Reading side-chain changes in a nanobody against 8-oxo-dGTP diphosphatase

The target is 8-oxo-dGTP diphosphatase from Planctomycetia.

Target sequence: MKQIAIAVVEHQDRFLIGQRPAGVALAGLWEFPGGKMHATETPEQAAVRECLEETGLVVAAKFRYPDRAHVYAHDAVQLHFVACEPSDPSAVPLAPFRWIARQELSNFEFPAGNRELLAILAQ

Starting nanobody, numbered sequentially along the chain: QVQLVESGGGLVQAGGSLRLSCAASGSVFSINYMGWYRQAPGKQRELVAAIFSSGKLIYADSVKGRFTISRDNAKNTVYLQMNSLKPGDTAVYYCNLVNFNPGGGTPYWGQGTQVTVSS

Folding the sequences together gives this model.
Amino acid sequence: MKQIAIAVVEHQDRFLIGQRPAGVALAGLWEFPGGKMHATETPEQAAVRECLEETGLVVAAKFRYPDRAHVYAHDAVQLHFVACEPSDPSAVPLAPFRWIARQELSNFEFPAGNRELLAILAQ
Amino acid sequence: QVQLVESGGGLVQAGGSLRLSCAASGSVFSINYMGWYRQAPGKQRELVAAIFSSGKLIYADSVKGRFTISRDNAKNTVYLQMNSLKPGDTAVYYCNLVNFNPGGGTPYWGQGTQVTVSS
């Protein structure tokens, strides 16, 4: 089962999300920064690293939302959701990532594995 | 504690070159990321270039082909070679280091060095 770390980056009731590019799995859906964990990484380390790689933002891990196992048609993943905050909230994320208000998250389509996380964030 | 000291900034004519250095000192455990950011007056801080311990490099689109990031692991020092400088590159340049640990990582920031490109 693939181990995936997700950086759920929050600042002032806004979350950092971006649209997945064409030519990749789940293209066009929206996502938090994240990716496959290296064998020696904690979820916190992987979330910080993936956020740096994908968005250029330096973040600090704060706590963990509940983990989620999800089975897609041809793959099974363990999702580790790491709550993060930016080290410099004024810094500009790399495209396509941008800040979206909590109440607007429901306007975006995310991968099915994020469903329970999004329900938590909507509260 | 980690301290970062940037050097190599200054005034240069458009088309010129500068080399920035950032030396890390103190309680350095495992440096997985060193990067250069810049902030022009009235603008937000943005990533310029970064290097991971894996050797992975990231460049902002605006500097690709002109800037080169490199690292001396023995000295815990990162360099930014800036060629073909433009007035739009004028900014304070900040060094960042992320010292990874089991809880994620601890970021450190330098005080910044001014780069001014005259036309």

All structures here are computed, so every effect on binding is a prediction rather than a measurement.

What happens with p.Phe100Thr, which replaces a ring in the binder's CDR3 that rests against the target's helical residues Gln45, Val48 and Arg49? Predicted binding is reduced, and the starting design remains the incumbent, the best so far and the basis for the next variant. Of those three partners, threonine keeps only Gln45. Its short, polar side chain probably cannot cover the surface that the ring does.

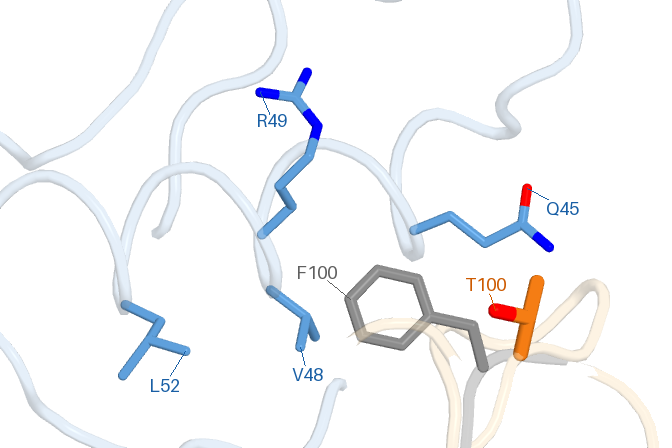
The p.Phe100Thr site, with the old side chain gray, the new one orange, and target Gln45, Val48, Arg49 and Leu52 blue. Throughout, dashed lines are the polar contacts of just the one model drawn; the text counts only contacts that most of the models share.

Next door, binder Asn101 makes a hydrogen bond through its backbone to target Gln45, so what does p.Asn101Tyr do? It brings a predicted gain and becomes the incumbent. The tyrosine itself only grazes target Ala61, but binder Ser30 and Asn32 now hydrogen-bond to Gln45, and binder Leu47 meets target Leu52. Hydrogen bonds to target Thr42 and Val92 are lost. The benefit may come from this wider rearrangement.

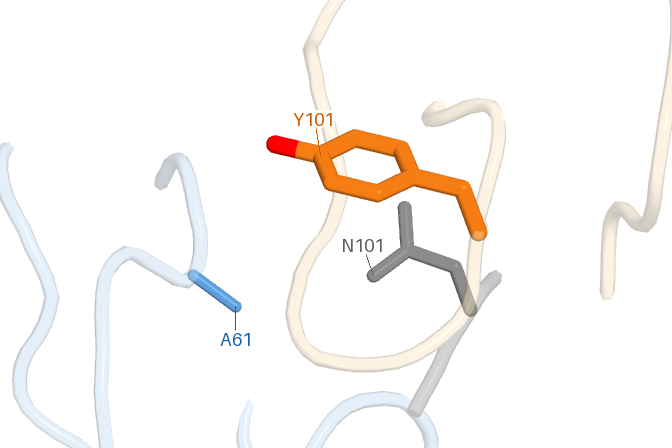
The p.Asn101Tyr site and target Ala61, with the old binder laid onto the new pose.

How about p.Pro107Ala, at a CDR3 proline that lies against target Val58, Ala60 and Ser87? The predicted loss is large, and proline stays. Alanine makes only faint contact with all three. The proline ring likely supplies both a nonpolar surface and a restraint on the loop's backbone, and a methyl group replaces neither well.

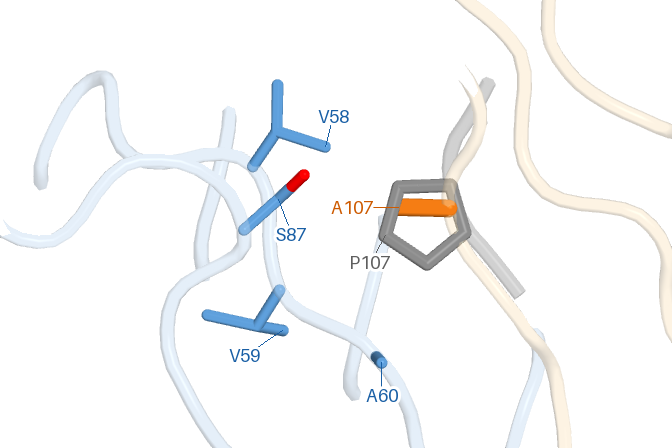
The change p.Pro107Ala beside target Val58, Val59, Ala60 and Ser87.

Binder Ile31, in CDR1, has no consistent contact with the target; what would you expect of p.Ile31Asn? The variant is a better predicted binder, so the incumbent now carries both Asn31 and Tyr101. The asparagine merely brushes target Gln45, but the pose shifts. Binder Arg45 regains its backbone hydrogen bond with target Val92, and binder Val98 and Phe100 settle against target Leu52 and Arg49, respectively. The bonds from binder Ser30 and Asn32 disappear. A polar side chain may suit this site, and the new seating may help, though the contacts single out no cause.

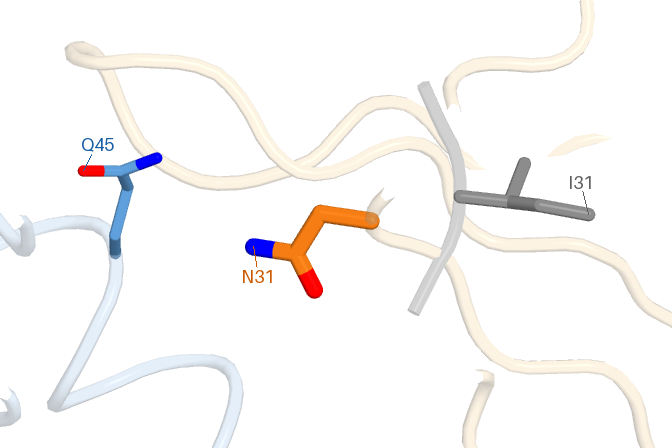
The p.Ile31Asn site and target Gln45, with the old binder laid onto the new pose.

In this pose, the backbone of binder Tyr101 hydrogen-bonds to target Gln45, so what follows when p.Tyr101Phe removes the side-chain hydroxyl? Predicted binding is essentially unchanged, and the incumbent keeps tyrosine. Phenylalanine makes the same backbone bond, which suggests that the hydroxyl adds little.

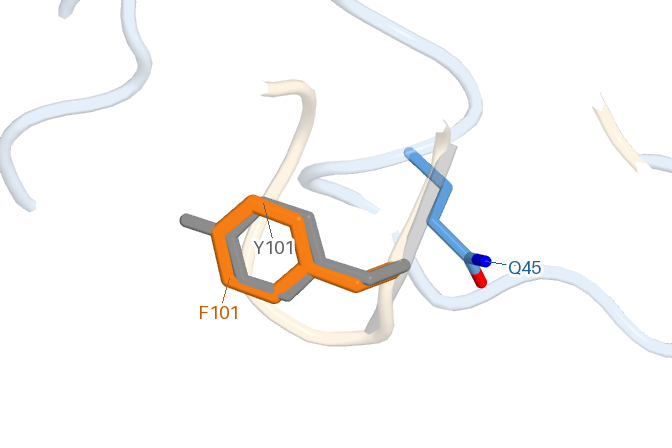
The change p.Tyr101Phe beside target Gln45.

What does p.Gly103Asp do at a CDR3 glycine in light contact with target Glu44 and Ala61? It is predicted to be strongly deleterious and is dropped. Aspartate makes the same light contacts, so these do not explain the result. Repulsion from the acidic Glu44 is one possibility, and the loss of glycine's backbone freedom is another.

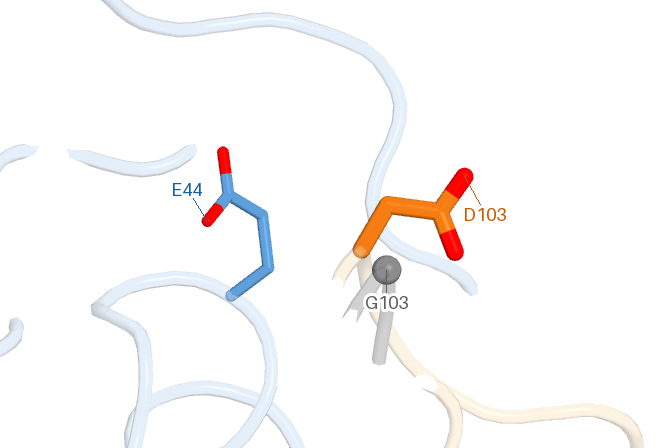
The change p.Gly103Asp beside target Glu44.

Further along CDR3, Gly105 just skims target Val48; how does p.Gly105Tyr fare? It is a much poorer predicted binder, and glycine stays. Yet the tyrosine lies against target Val48 and the strand residue Ala61, and hydrogen-bonds to the latter's backbone. Among other shifts, binder Phe100 leaves target Leu52, and binder Pro102 loses its bond to target Thr42. Making room for the ring may cost the loop more than the new contacts repay.

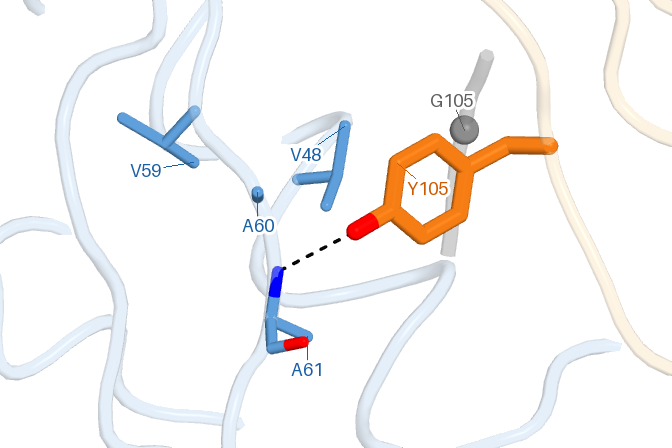
The change p.Gly105Tyr with target Val48, Val59, Ala60 and Ala61.

And p.Gly104Thr, at the binder glycine between those two, which lightly touches Glu44, Gln45 and Val48 on the target helix? The predicted effect is strongly negative, and the incumbent stands. Threonine finds no lasting partner. Its neighbors pick up some contacts, but binder Phe52 loses target Arg49, binder Phe100 loses target Val48, and binder Tyr101 loses its backbone bond to Gln45. A side chain here seems to disturb how the loop meets the helix.

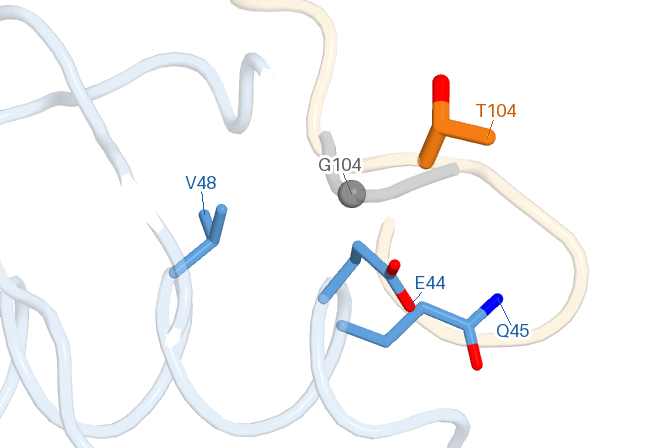
The change p.Gly104Thr with target Glu44, Gln45 and Val48.

Over in CDR2, Lys56 lies along target Glu53 and forms a salt bridge with it, so what comes of p.Lys56Ile? Predicted binding is sharply reduced, and lysine is retained. Isoleucine contacts target Glu41 instead, while binder Gln44 no longer rests on target Ser90. An uncharged side chain cannot pair with a carboxylate, so the missing salt bridge is the likeliest cause.

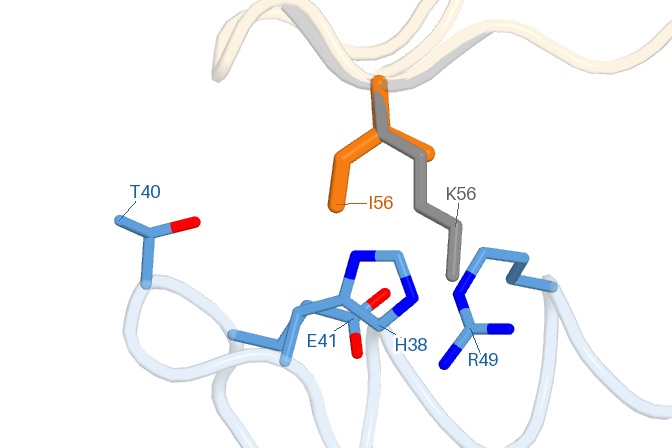
The p.Lys56Ile site with target His38, Thr40, Glu41 and Arg49, the old binder laid onto the new pose.

Back at binder Gly104, with its light touch on target Glu44, Gln45 and Val48, what if p.Gly104Ala adds a single methyl group? The result is a large predicted loss, so glycine remains. Alanine still grazes Gln45 and Val48, but the backbone bonds from binder Tyr101 and Pro102 go, as does the contact of binder Phe52 with target Arg49. Threonine's bulk is therefore unlikely to be the whole story. The loop may need a bend or a close fit that only glycine allows.

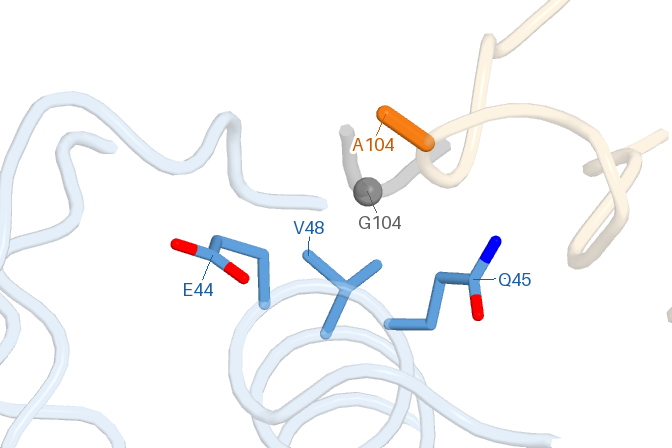
The change p.Gly104Ala near target Glu44, Gln45 and Val48.

In CDR1, Tyr33 sits against target Leu52; what is the effect of p.Tyr33Phe? It is predicted to be about neutral, and the incumbent keeps tyrosine. Phenylalanine meets Leu52 too, so the contact appears to depend on the nonpolar ring rather than the hydroxyl.

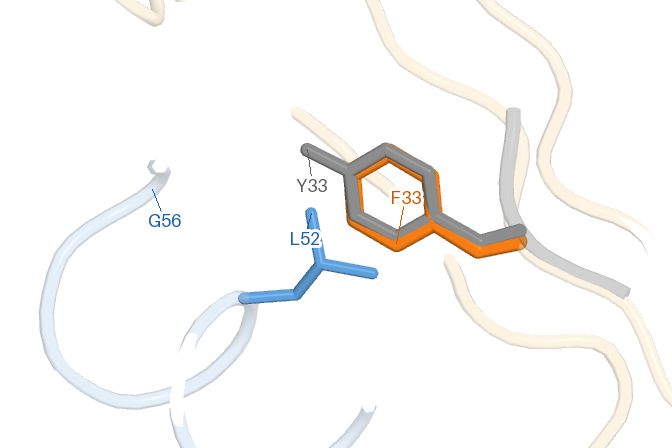
The change p.Tyr33Phe beside target Leu52 and Gly56.

What of the opposite exchange, p.Phe100Tyr, where the binder's ring now covers target Val48, Arg49 and Leu52? The predicted effect is strongly negative, and phenylalanine stays. The variant cannot be placed reliably on the target, so there are no new contacts to interpret. One guess is that the hydroxyl finds neither room nor a hydrogen-bond partner in this patch.

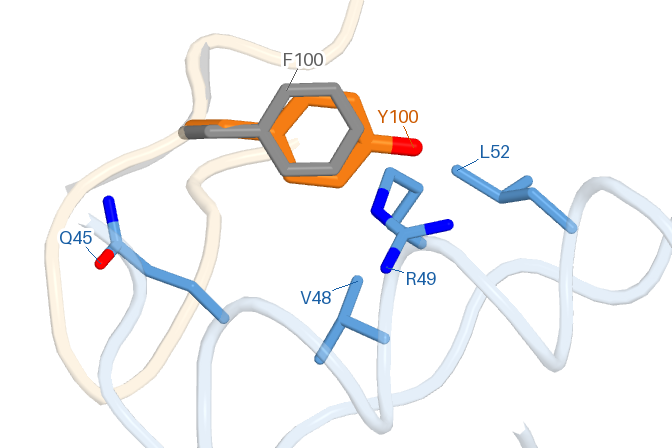
The p.Phe100Tyr variant laid onto the earlier design's pose, with target Gln45, Val48, Arg49 and Leu52.

Suppose p.Tyr33Leu offers target Leu52 an aliphatic partner in place of the CDR1 ring; what then? Predicted binding is greatly reduced, and the change is set aside. The new leucine scarcely reaches target Val48 and Leu52, and the pose shifts. Binder framework residues Tyr37 and Leu47 move onto Leu52, but the hydrogen bonds to the backbone of target Gly56 and Val92 are lost. Since phenylalanine is tolerated, this position seems to need a ring's reach and shape as well as hydrophobicity.

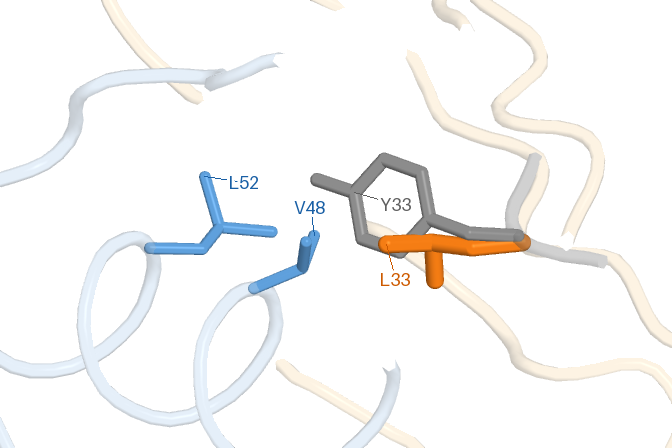
The p.Tyr33Leu site with target Val48 and Leu52, the old binder laid onto the new pose.

How does the design respond to p.Phe52Val, at a CDR2 ring that spans target Arg49 and Glu53? The variant is a poorer predicted binder and is not carried forward. Valine keeps Glu53 but loses Arg49. Charged residues have nonpolar stems on which a ring can lie, and valine is probably too short to cover both.

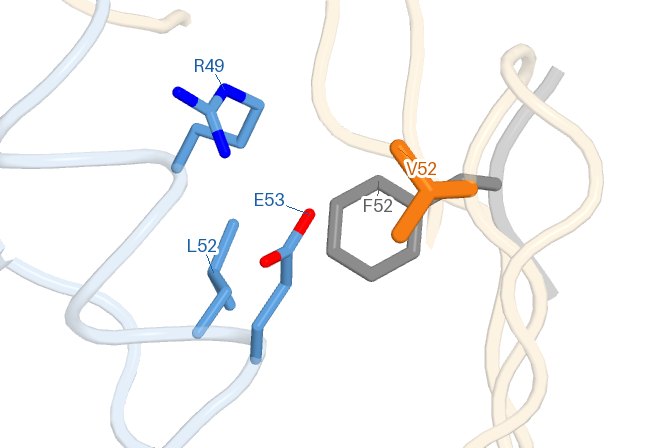
The change p.Phe52Val with target Arg49, Leu52 and Glu53.

Asparagine can adopt some backbone shapes typical of glycine, so what does p.Gly104Asn do where the binder skims target Glu44, Gln45 and Val48? It is predicted to be strongly deleterious, and the incumbent holds. Asparagine only brushes Gln45. As with threonine, binder Phe52 loses target Arg49, binder Phe100 loses Val48, and the backbone bond to Gln45 passes from binder Tyr101 to Gly103. Three different side chains fare alike, which suggests that this position works best with none.

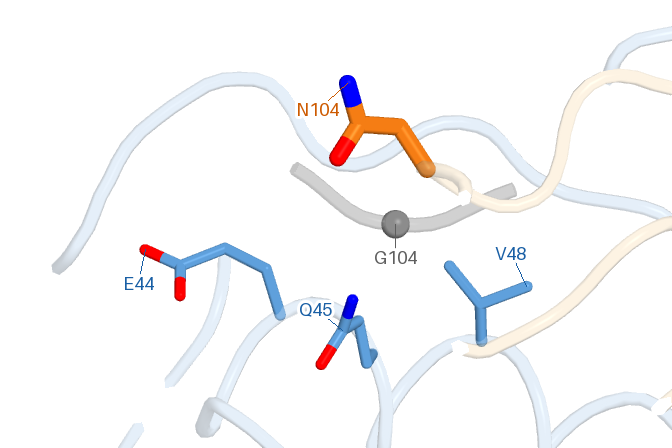
The change p.Gly104Asn beside target Glu44, Gln45 and Val48.

The best design overall carries p.Ile31Asn and p.Asn101Tyr. It is a much better predicted binder than the start, and its interface is modeled with confidence.

Final sequence: QVQLVESGGGLVQAGGSLRLSCAASGSVFSNNYMGWYRQAPGKQRELVAAIFSSGKLIYADSVKGRFTISRDNAKNTVYLQMNSLKPGDTAVYYCNLVNFYPGGGTPYWGQGTQVTVSS

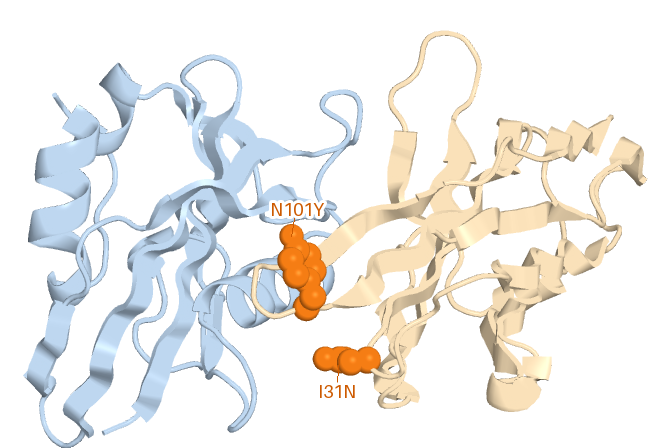
The whole final complex, with the target pale blue, the binder pale orange, and side chains that differ from the start as orange spheres.

So what does this target want from a binder? The predictions favor aromatic cover for its helical surface at Val48, Arg49, Leu52 and Glu53: phenylalanine at binder positions 52 and 100, and tyrosine or phenylalanine at 33. They also favor binder Lys56 paired with target Glu53, and binder Pro107 against target Val58. In the binder's framework, Tyr37 bonds to target Gly56, Gln44 meets target Ser90 and Val92, and Arg45 engages target Asp88 and Val92, though no variant tests these three positions.

Asparagine at binder position 31 and an aromatic residue at 101 are favored too, apparently for how they seat the rest of the interface. The predictions argue against replacing the binder's glycines at 103 to 105, trading its contact rings for smaller side chains, making position 56 hydrophobic, or adding a hydroxyl at 100.